Nanobody variants against a Basidiomycota ACB domain-containing protein

The target is an ACB domain-containing protein from Basidiomycota: MRYTSAQFDKAVATVGQLPKDGPVKPSQPDQLVFYGLYKQATVGDVNTSRPGMMDFVGKAKWDAWKNNEGLSSDDAKSKYVEAFLDILAKNDNEEGAKYKAEIEFA

The starting nanobody, numbered sequentially rather than by an antibody scheme, is: QGQLVESGGGLVQPGGSLRLSCADAGDGINWNTMAWYRQAPGKERELVARIVSDGDIKYADFVKGRFTISRDNAKSTLYLQMNSLKPEDTAMYYCARGEPHFPDEVYWGQGTRVTVSA

Predicted complex (target, then binder):
């Protein structure tokens, strides 16, 4: 199922405002997946050089972005929403259900 | 990547207006959380206004309808229109760009000074 740009915008806003002490806690790998799809959706293919060996975090972020090379903006947006909704579906809690509904009605 | 450059500050009388600008040469102003913060001498930096990726806007309670945050997508510029300025609005005003996926990553501009004095 494809998602709209409005649903993508709502999902990004939701991810960026998740309470640190709340029940929805994406893992570090999840955060990298969201970041990579976000960069592909908003910028497109990687347009920078891979960071040097001493910048471990920068390399991980760049690799996550590079992994989506070739996806269209619309496809990356849809994959972003799908990935976040999958996290919400696996974590059966009231707050996650609220976020799911807000994104689906966006 | 990209640098945030604020402008538009200055000296203004109470009741006056100023329009602050923040140029972001980066690739994400339209899809990042963007905010204006201010810091008066001897005080903690505080949120003034925030606009998130879905277009939702939040103002600090002290704004009370006097300020308006906006974006210009074509110019990659964030604005803060400040009306009905009061002496307590005197502060350095900072543009901030958040990274939604890594909440500890916040990028700050150099600031622009606003002085409201009779």

All structures and outcomes here are computed predictions, untested by experiment.

The first variant changes the binder's tryptophan 31 to leucine in CDR1 and aspartate 54 to leucine in CDR2. Trp31 lies against the target's Phe8, Tyr38 and Thr42, with a backbone hydrogen bond to Tyr38, while Asp54 touches target Asp9 and Ala13 and forms a salt bridge with Lys10. Incorporating both replacements is predicted to boost affinity, and this variant becomes the parent, the design on which further changes are made. Leu31 rests on target Asp9 and Tyr38, Leu54 on Asp9 and Ala13, and the binder's Ser53 trades its hydrogen bonds for one from its backbone to target Gln17. Removing a carboxylate beside Asp9 may help, but neither replacement can be credited alone.

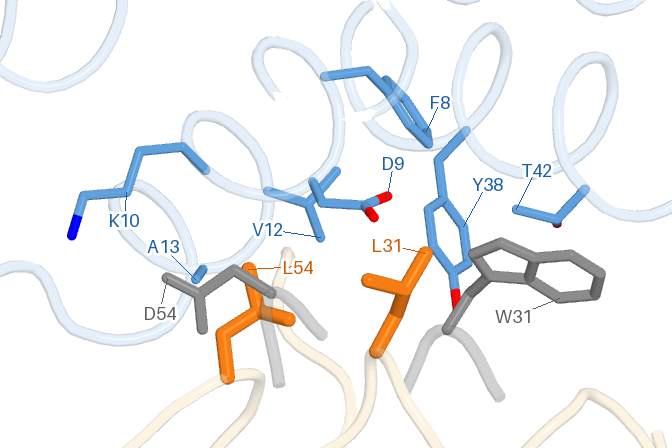
Tryptophan 31 to leucine and aspartate 54 to leucine, old side chains gray and new ones orange, with target Asp9, Lys10, Ala13 and Tyr38 in blue. The close-ups each come from a single predicted structure, whose polar contacts are dashed; some don't hold up in repeat predictions, and the text doesn't count them.

In CDR3, histidine 101 to phenylalanine alters a residue that sits among the target's Phe34, Tyr35, Tyr38 and Tyr80, hydrogen bonding to Tyr80 and, through its backbone, to Gln31. With this replacement, the nanobody is expected to bind far more loosely. No reliable pose emerges. Phenylalanine keeps an aromatic ring, so the site probably needs histidine's polar nitrogens or its smaller size.

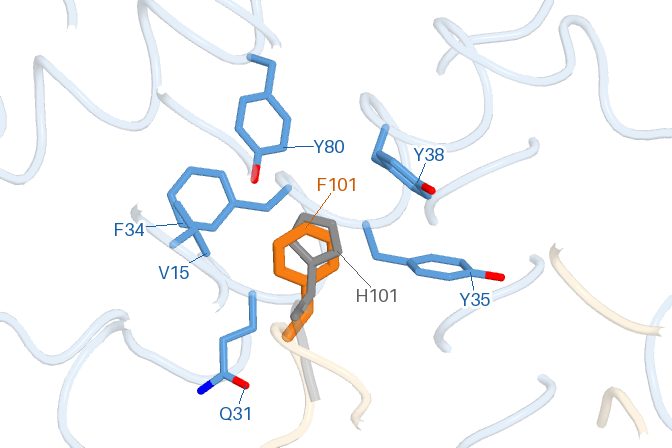
Histidine 101 to phenylalanine, with target Phe34, Tyr35, Tyr38 and Tyr80.

Consider leucine 54 to tyrosine, beside target Asp9 and Ala13, together with histidine 101 to phenylalanine in the aromatic cluster. Relative to the parent, predicted affinity is greatly lowered. The binder cannot be placed with confidence, and Phe101, which has that effect alone, is the likely cause.

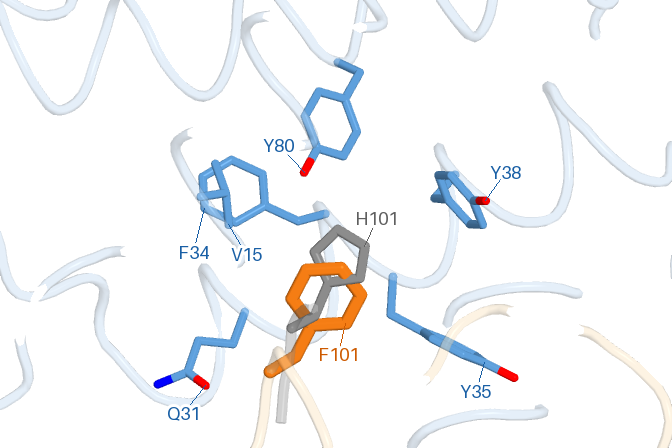
Histidine 101 to phenylalanine in the double variant, with target Phe34, Tyr35, Tyr38 and Tyr80.

Leucine 54 to tyrosine is now paired with aspartate 27 to valine, at a CDR1 position that forms a salt bridge with target Lys39. This variant is modelled to engage the target about as strongly as the parent, which is retained. Val27 only grazes target Tyr38, while Tyr54 keeps leucine's contacts and adds target Lys10. Either both replacements are tolerated or their effects cancel.

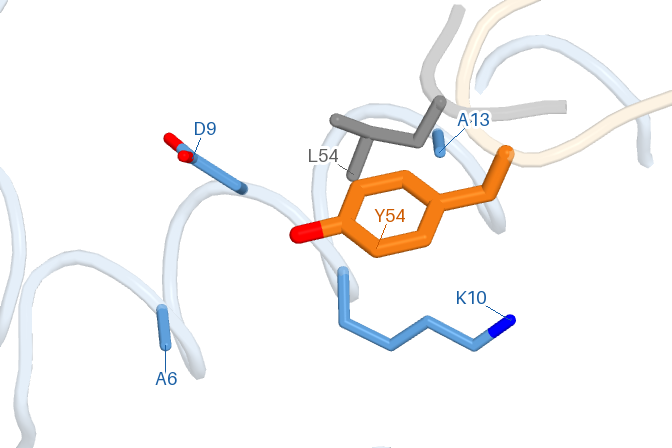
Leucine 54 to tyrosine, with target Asp9, Lys10 and Ala13.

Leucine 54 to tryptophan puts a larger ring at the binder position touching target Asp9 and Ala13. Once it is in place, the nanobody is predicted to bind more loosely than the parent. Trp54 leaves both partners for target Gln17, and the binder's Asp27, Val52 and Ser53 lose contacts. The indole seems too bulky to sit where leucine does.

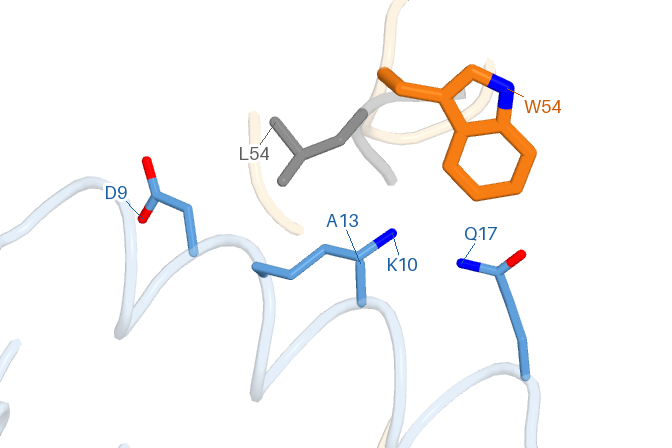
Leucine 54 to tryptophan, with target Asp9, Ala13 and Gln17.

Phenylalanine 102 to leucine changes a CDR3 residue lying against the target's Gln31, Leu32, Tyr35 and Lys61. Incorporating it is expected to reduce affinity sharply. There is no dependable pose to inspect, but leucine plausibly lacks the broad, flat face needed against Tyr35 and the lysine's aliphatic chain.

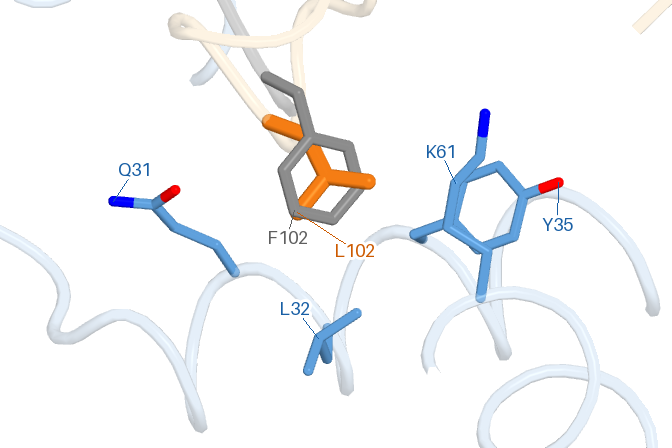
Phenylalanine 102 to leucine, with target Gln31, Leu32, Tyr35 and Lys61.

Phenylalanine 102 to tyrosine adds a hydroxyl to the ring in that same site. With this replacement, computed binding is looser than the parent's. Tyr102 holds on to target Tyr35 and Lys61 but loses Gln31 and Leu32, and CDR2 loses its contacts with target Gln17. The hydroxyl may be hard to accommodate, shifting the ring.

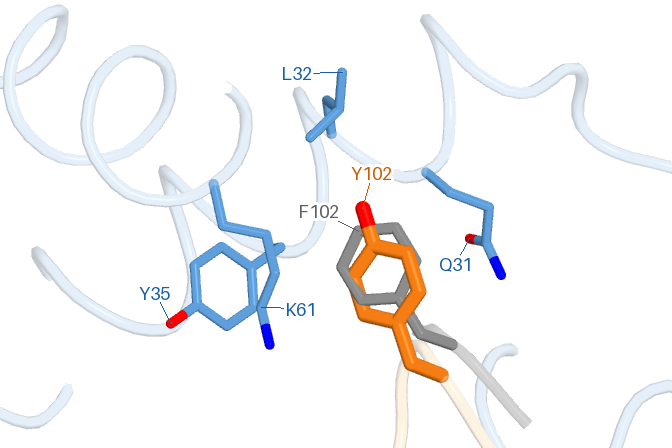
Phenylalanine 102 to tyrosine, with target Gln31, Leu32, Tyr35 and Lys61.

Consider asparagine 32 to histidine in CDR1, where the parent's asparagine only brushes target Tyr38. Predicted affinity is raised, and this variant becomes the parent. His32 both packs against Tyr38 and hydrogen bonds to it, and the binder's Asp27 gains contact with target Val43. An imidazole probably suits this tyrosine because it offers a ring surface and a polar partner together.

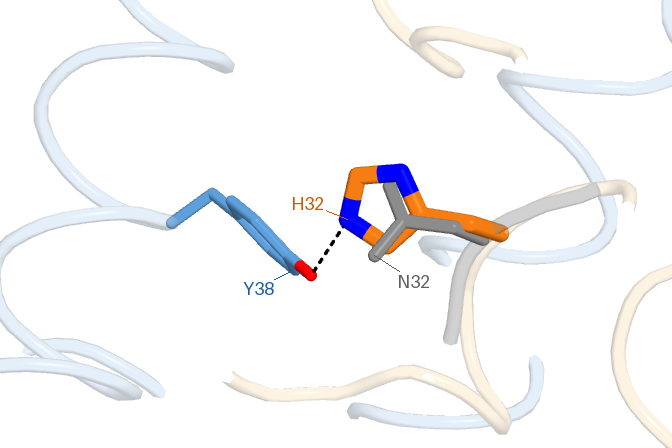
Asparagine 32 to histidine, with target Tyr38.

Serine 53 to alanine removes a hydroxyl from a CDR2 residue that touches target Ala13 and bonds through its backbone to Gln17. The variant is predicted to engage the target more strongly than the parent and takes its place. Ala53 keeps both interactions, and the binder's Leu31 now reaches target Val12. The serine hydroxyl had no hydrogen bond to the target in the parent, so a plain methyl is probably cheaper to bury.

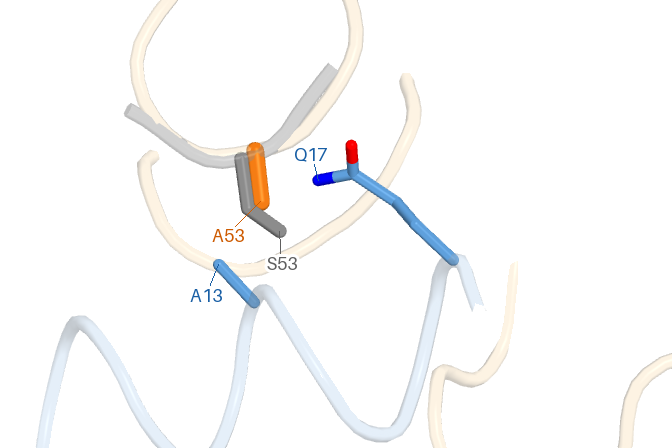
Serine 53 to alanine, with target Ala13 and Gln17.

Valine 52 to glutamine and proline 100 to tyrosine change a CDR2 contact with target Gln17 and a CDR3 contact with target Val12, respectively. Once both are made, the nanobody is expected to bind far more loosely than the parent. No trustworthy pose results, and this pair alone cannot show which replacement is responsible.

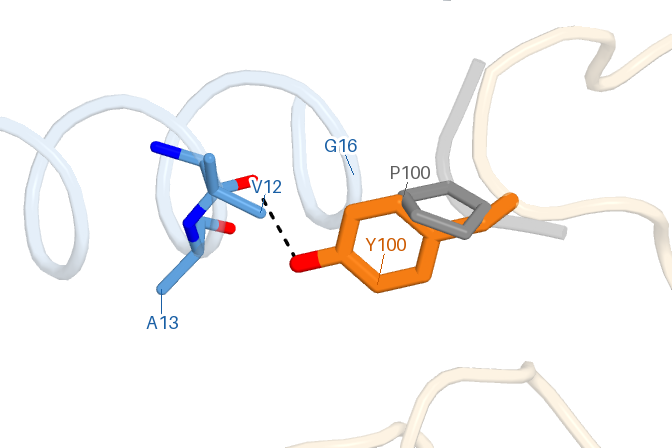
Proline 100 to tyrosine, with target Val12, Ala13 and Gly16.

Leucine 31 to asparagine comes with histidine 101 to tryptophan. The binder's Leu31 touches target Asp9, Val12 and Tyr38, and its His101 bonds to target Tyr80 within the aromatic cluster. Incorporating the pair is predicted to reduce affinity greatly, leaving the pose uncertain. Lost nonpolar packing at 31 and crowding at 101 could each contribute.

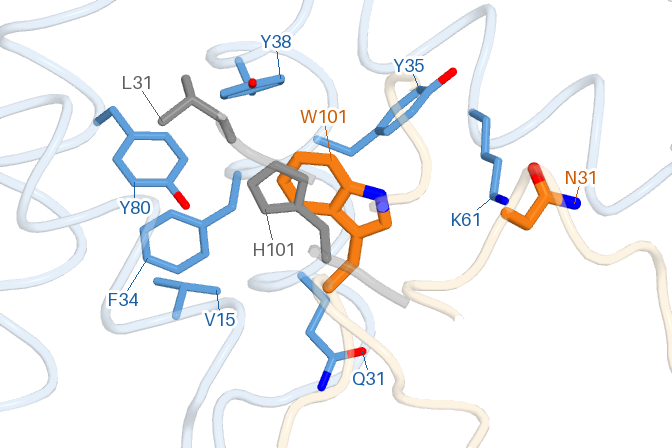
Histidine 101 to tryptophan and leucine 31 to asparagine, with target Phe34, Tyr35, Tyr38 and Tyr80.

Leucine 31 to tyrosine brings a ring to the CDR1 position facing target Asp9, Val12 and Tyr38. With this replacement, the nanobody is modelled to bind much like the parent, which stays. Tyr31 adds target Phe8 and Thr42 and a hydrogen bond to Asp9, while the binder's Glu99 loses target Tyr35. The wider footprint brings no clear gain, perhaps because burying the hydroxyl has its own cost.

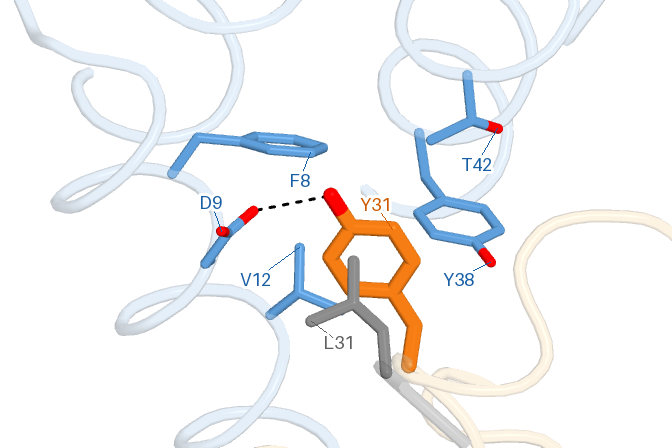
Leucine 31 to tyrosine, with target Phe8, Asp9, Val12, Tyr38 and Thr42.

Consider aspartate 27 to tryptophan, where the parent's aspartate rests against target Val43. Relative to the parent, computed affinity is lowered. Trp27 touches only that same valine, and the binder's Leu54 loses target Asp9. The contacts explain little, though the large ring may slightly disturb how the binder sits.

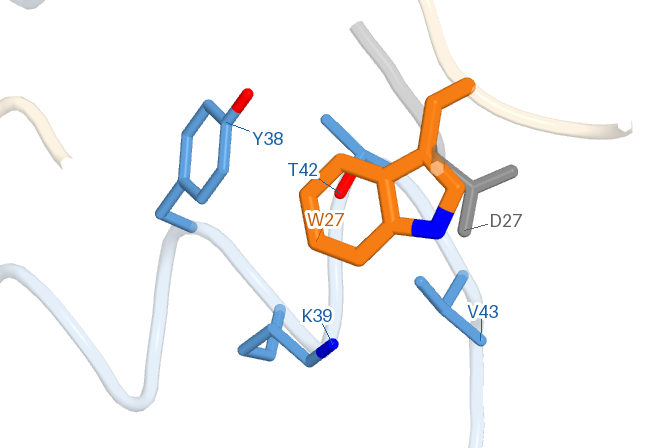
Aspartate 27 to tryptophan, with target Tyr38, Lys39, Thr42 and Val43.

Alanine 53 to leucine is combined with glutamate 105 to aspartate. The binder's Ala53 meets target Ala13 and Gln17, and Glu105 in CDR3 forms a salt bridge with target Lys61. This variant is predicted to engage the target far less strongly than the parent. Asp105 keeps the bridge, whereas Leu53 spreads over target Asp9, Val12 and Ala13 without the backbone bond to Gln17. In CDR1, Leu31 shifts and His32 loses its hydrogen bond to target Tyr38. Crowding at 53 is the likelier cause, although it is not isolated.

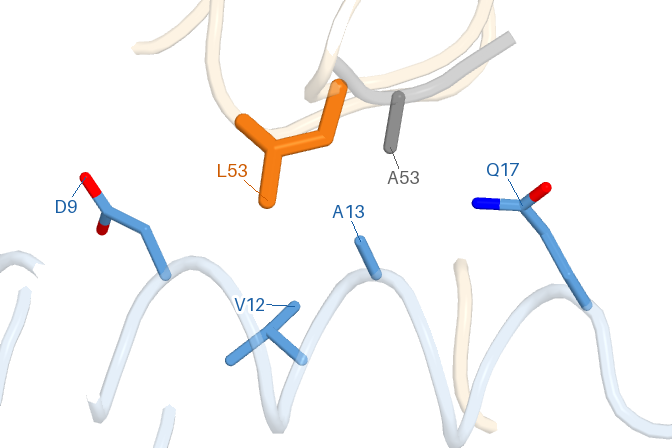
Alanine 53 to leucine, with target Asp9, Val12, Ala13 and Gln17.

Phenylalanine 102 to threonine puts a small polar residue in place of the binder ring that meets target Gln31, Leu32, Tyr35 and Lys61. Once it is introduced, expected binding is far looser than the parent's. As with leucine, no convincing pose is found, which supports the need for an aromatic ring.

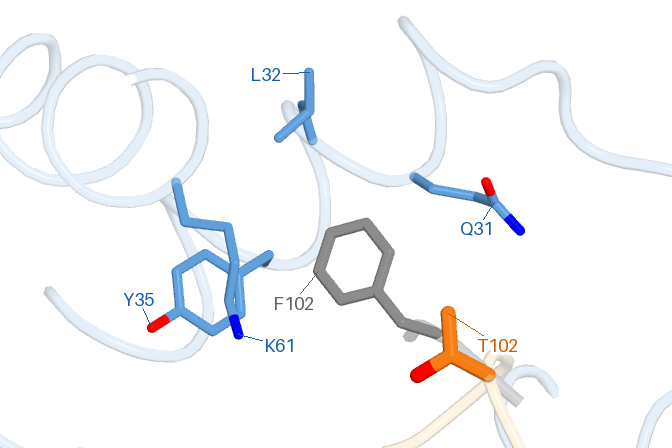
Phenylalanine 102 to threonine, laid onto the parent's pose, with target Gln31, Leu32, Tyr35 and Lys61.

Leucine 31 to isoleucine moves the branch point of the binder side chain touching target Asp9, Val12 and Tyr38. Incorporating it is predicted to reduce affinity greatly. Ile31 keeps Asp9 and Val12 but loses Tyr38, and the binder's Leu54 slips off Asp9. Tryptophan, leucine and tyrosine all reach Tyr38 from here, so branching next to the backbone may be the problem, though the penalty is large for so modest a change in contacts.

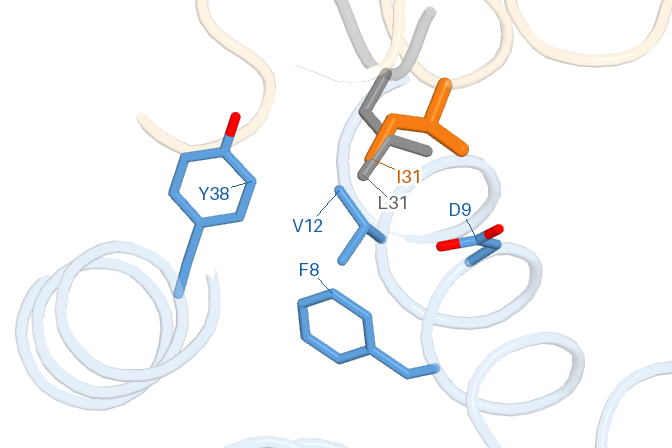
Leucine 31 to isoleucine, with target Asp9, Val12 and Tyr38.

Consider proline 100 to tyrosine alone, at the CDR3 contact with target Val12. Relative to the parent, predicted affinity is greatly lowered, and the pose is unresolved. Tyrosine may crowd the target helix, or proline may be needed to shape the loop carrying His101 and Phe102. This replacement could account for the earlier paired result, leaving the effect of glutamine at binder position 52 unknown.

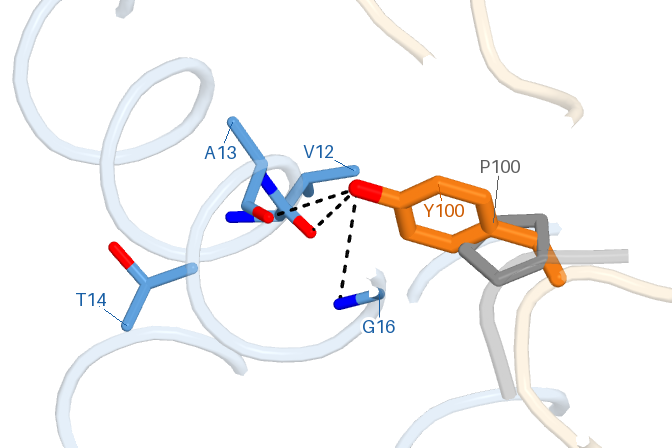
Proline 100 to tyrosine, with target Val12, Ala13, Thr14 and Gly16.

The best design overall carries tryptophan 31 to leucine, asparagine 32 to histidine, serine 53 to alanine and aspartate 54 to leucine, and is predicted to bind far better than the start. Its sequence is: QGQLVESGGGLVQPGGSLRLSCADAGDGINLHTMAWYRQAPGKERELVARIVALGDIKYADFVKGRFTISRDNAKSTLYLQMNSLKPEDTAMYYCARGEPHFPDEVYWGQGTRVTVSA

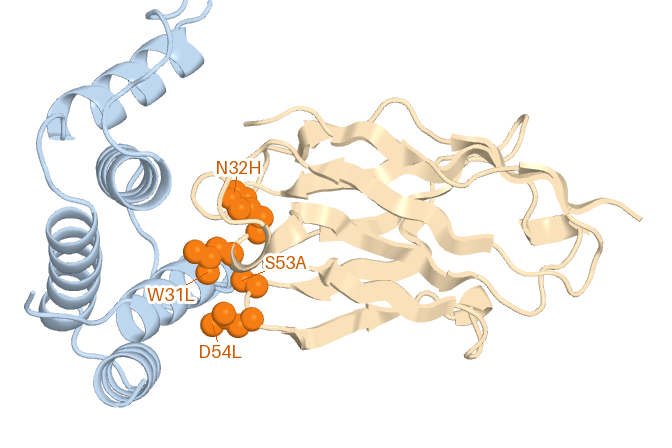
The whole final complex, target pale blue and binder pale orange, with side chains that differ from the start as orange spheres.

Against this target, the predictions favor a CDR3 that keeps Pro100 against target Val12, His101 in the aromatic cluster bonded to target Tyr80, and Phe102 against target Leu32, Tyr35 and Lys61, with the binder's Glu105 pairing with that lysine. In CDR1 they favor leucine or tyrosine at 31 and histidine at 32, both reaching target Tyr38. In CDR2 they favor a small nonpolar residue at 53 against target Ala13, and accept leucine, or probably tyrosine, at 54. They argue against tryptophan at binder positions 27 and 54, isoleucine at 31, tyrosine at 100, phenylalanine at 101, removing or hydroxylating the ring at 102 and, less certainly, added bulk at 53.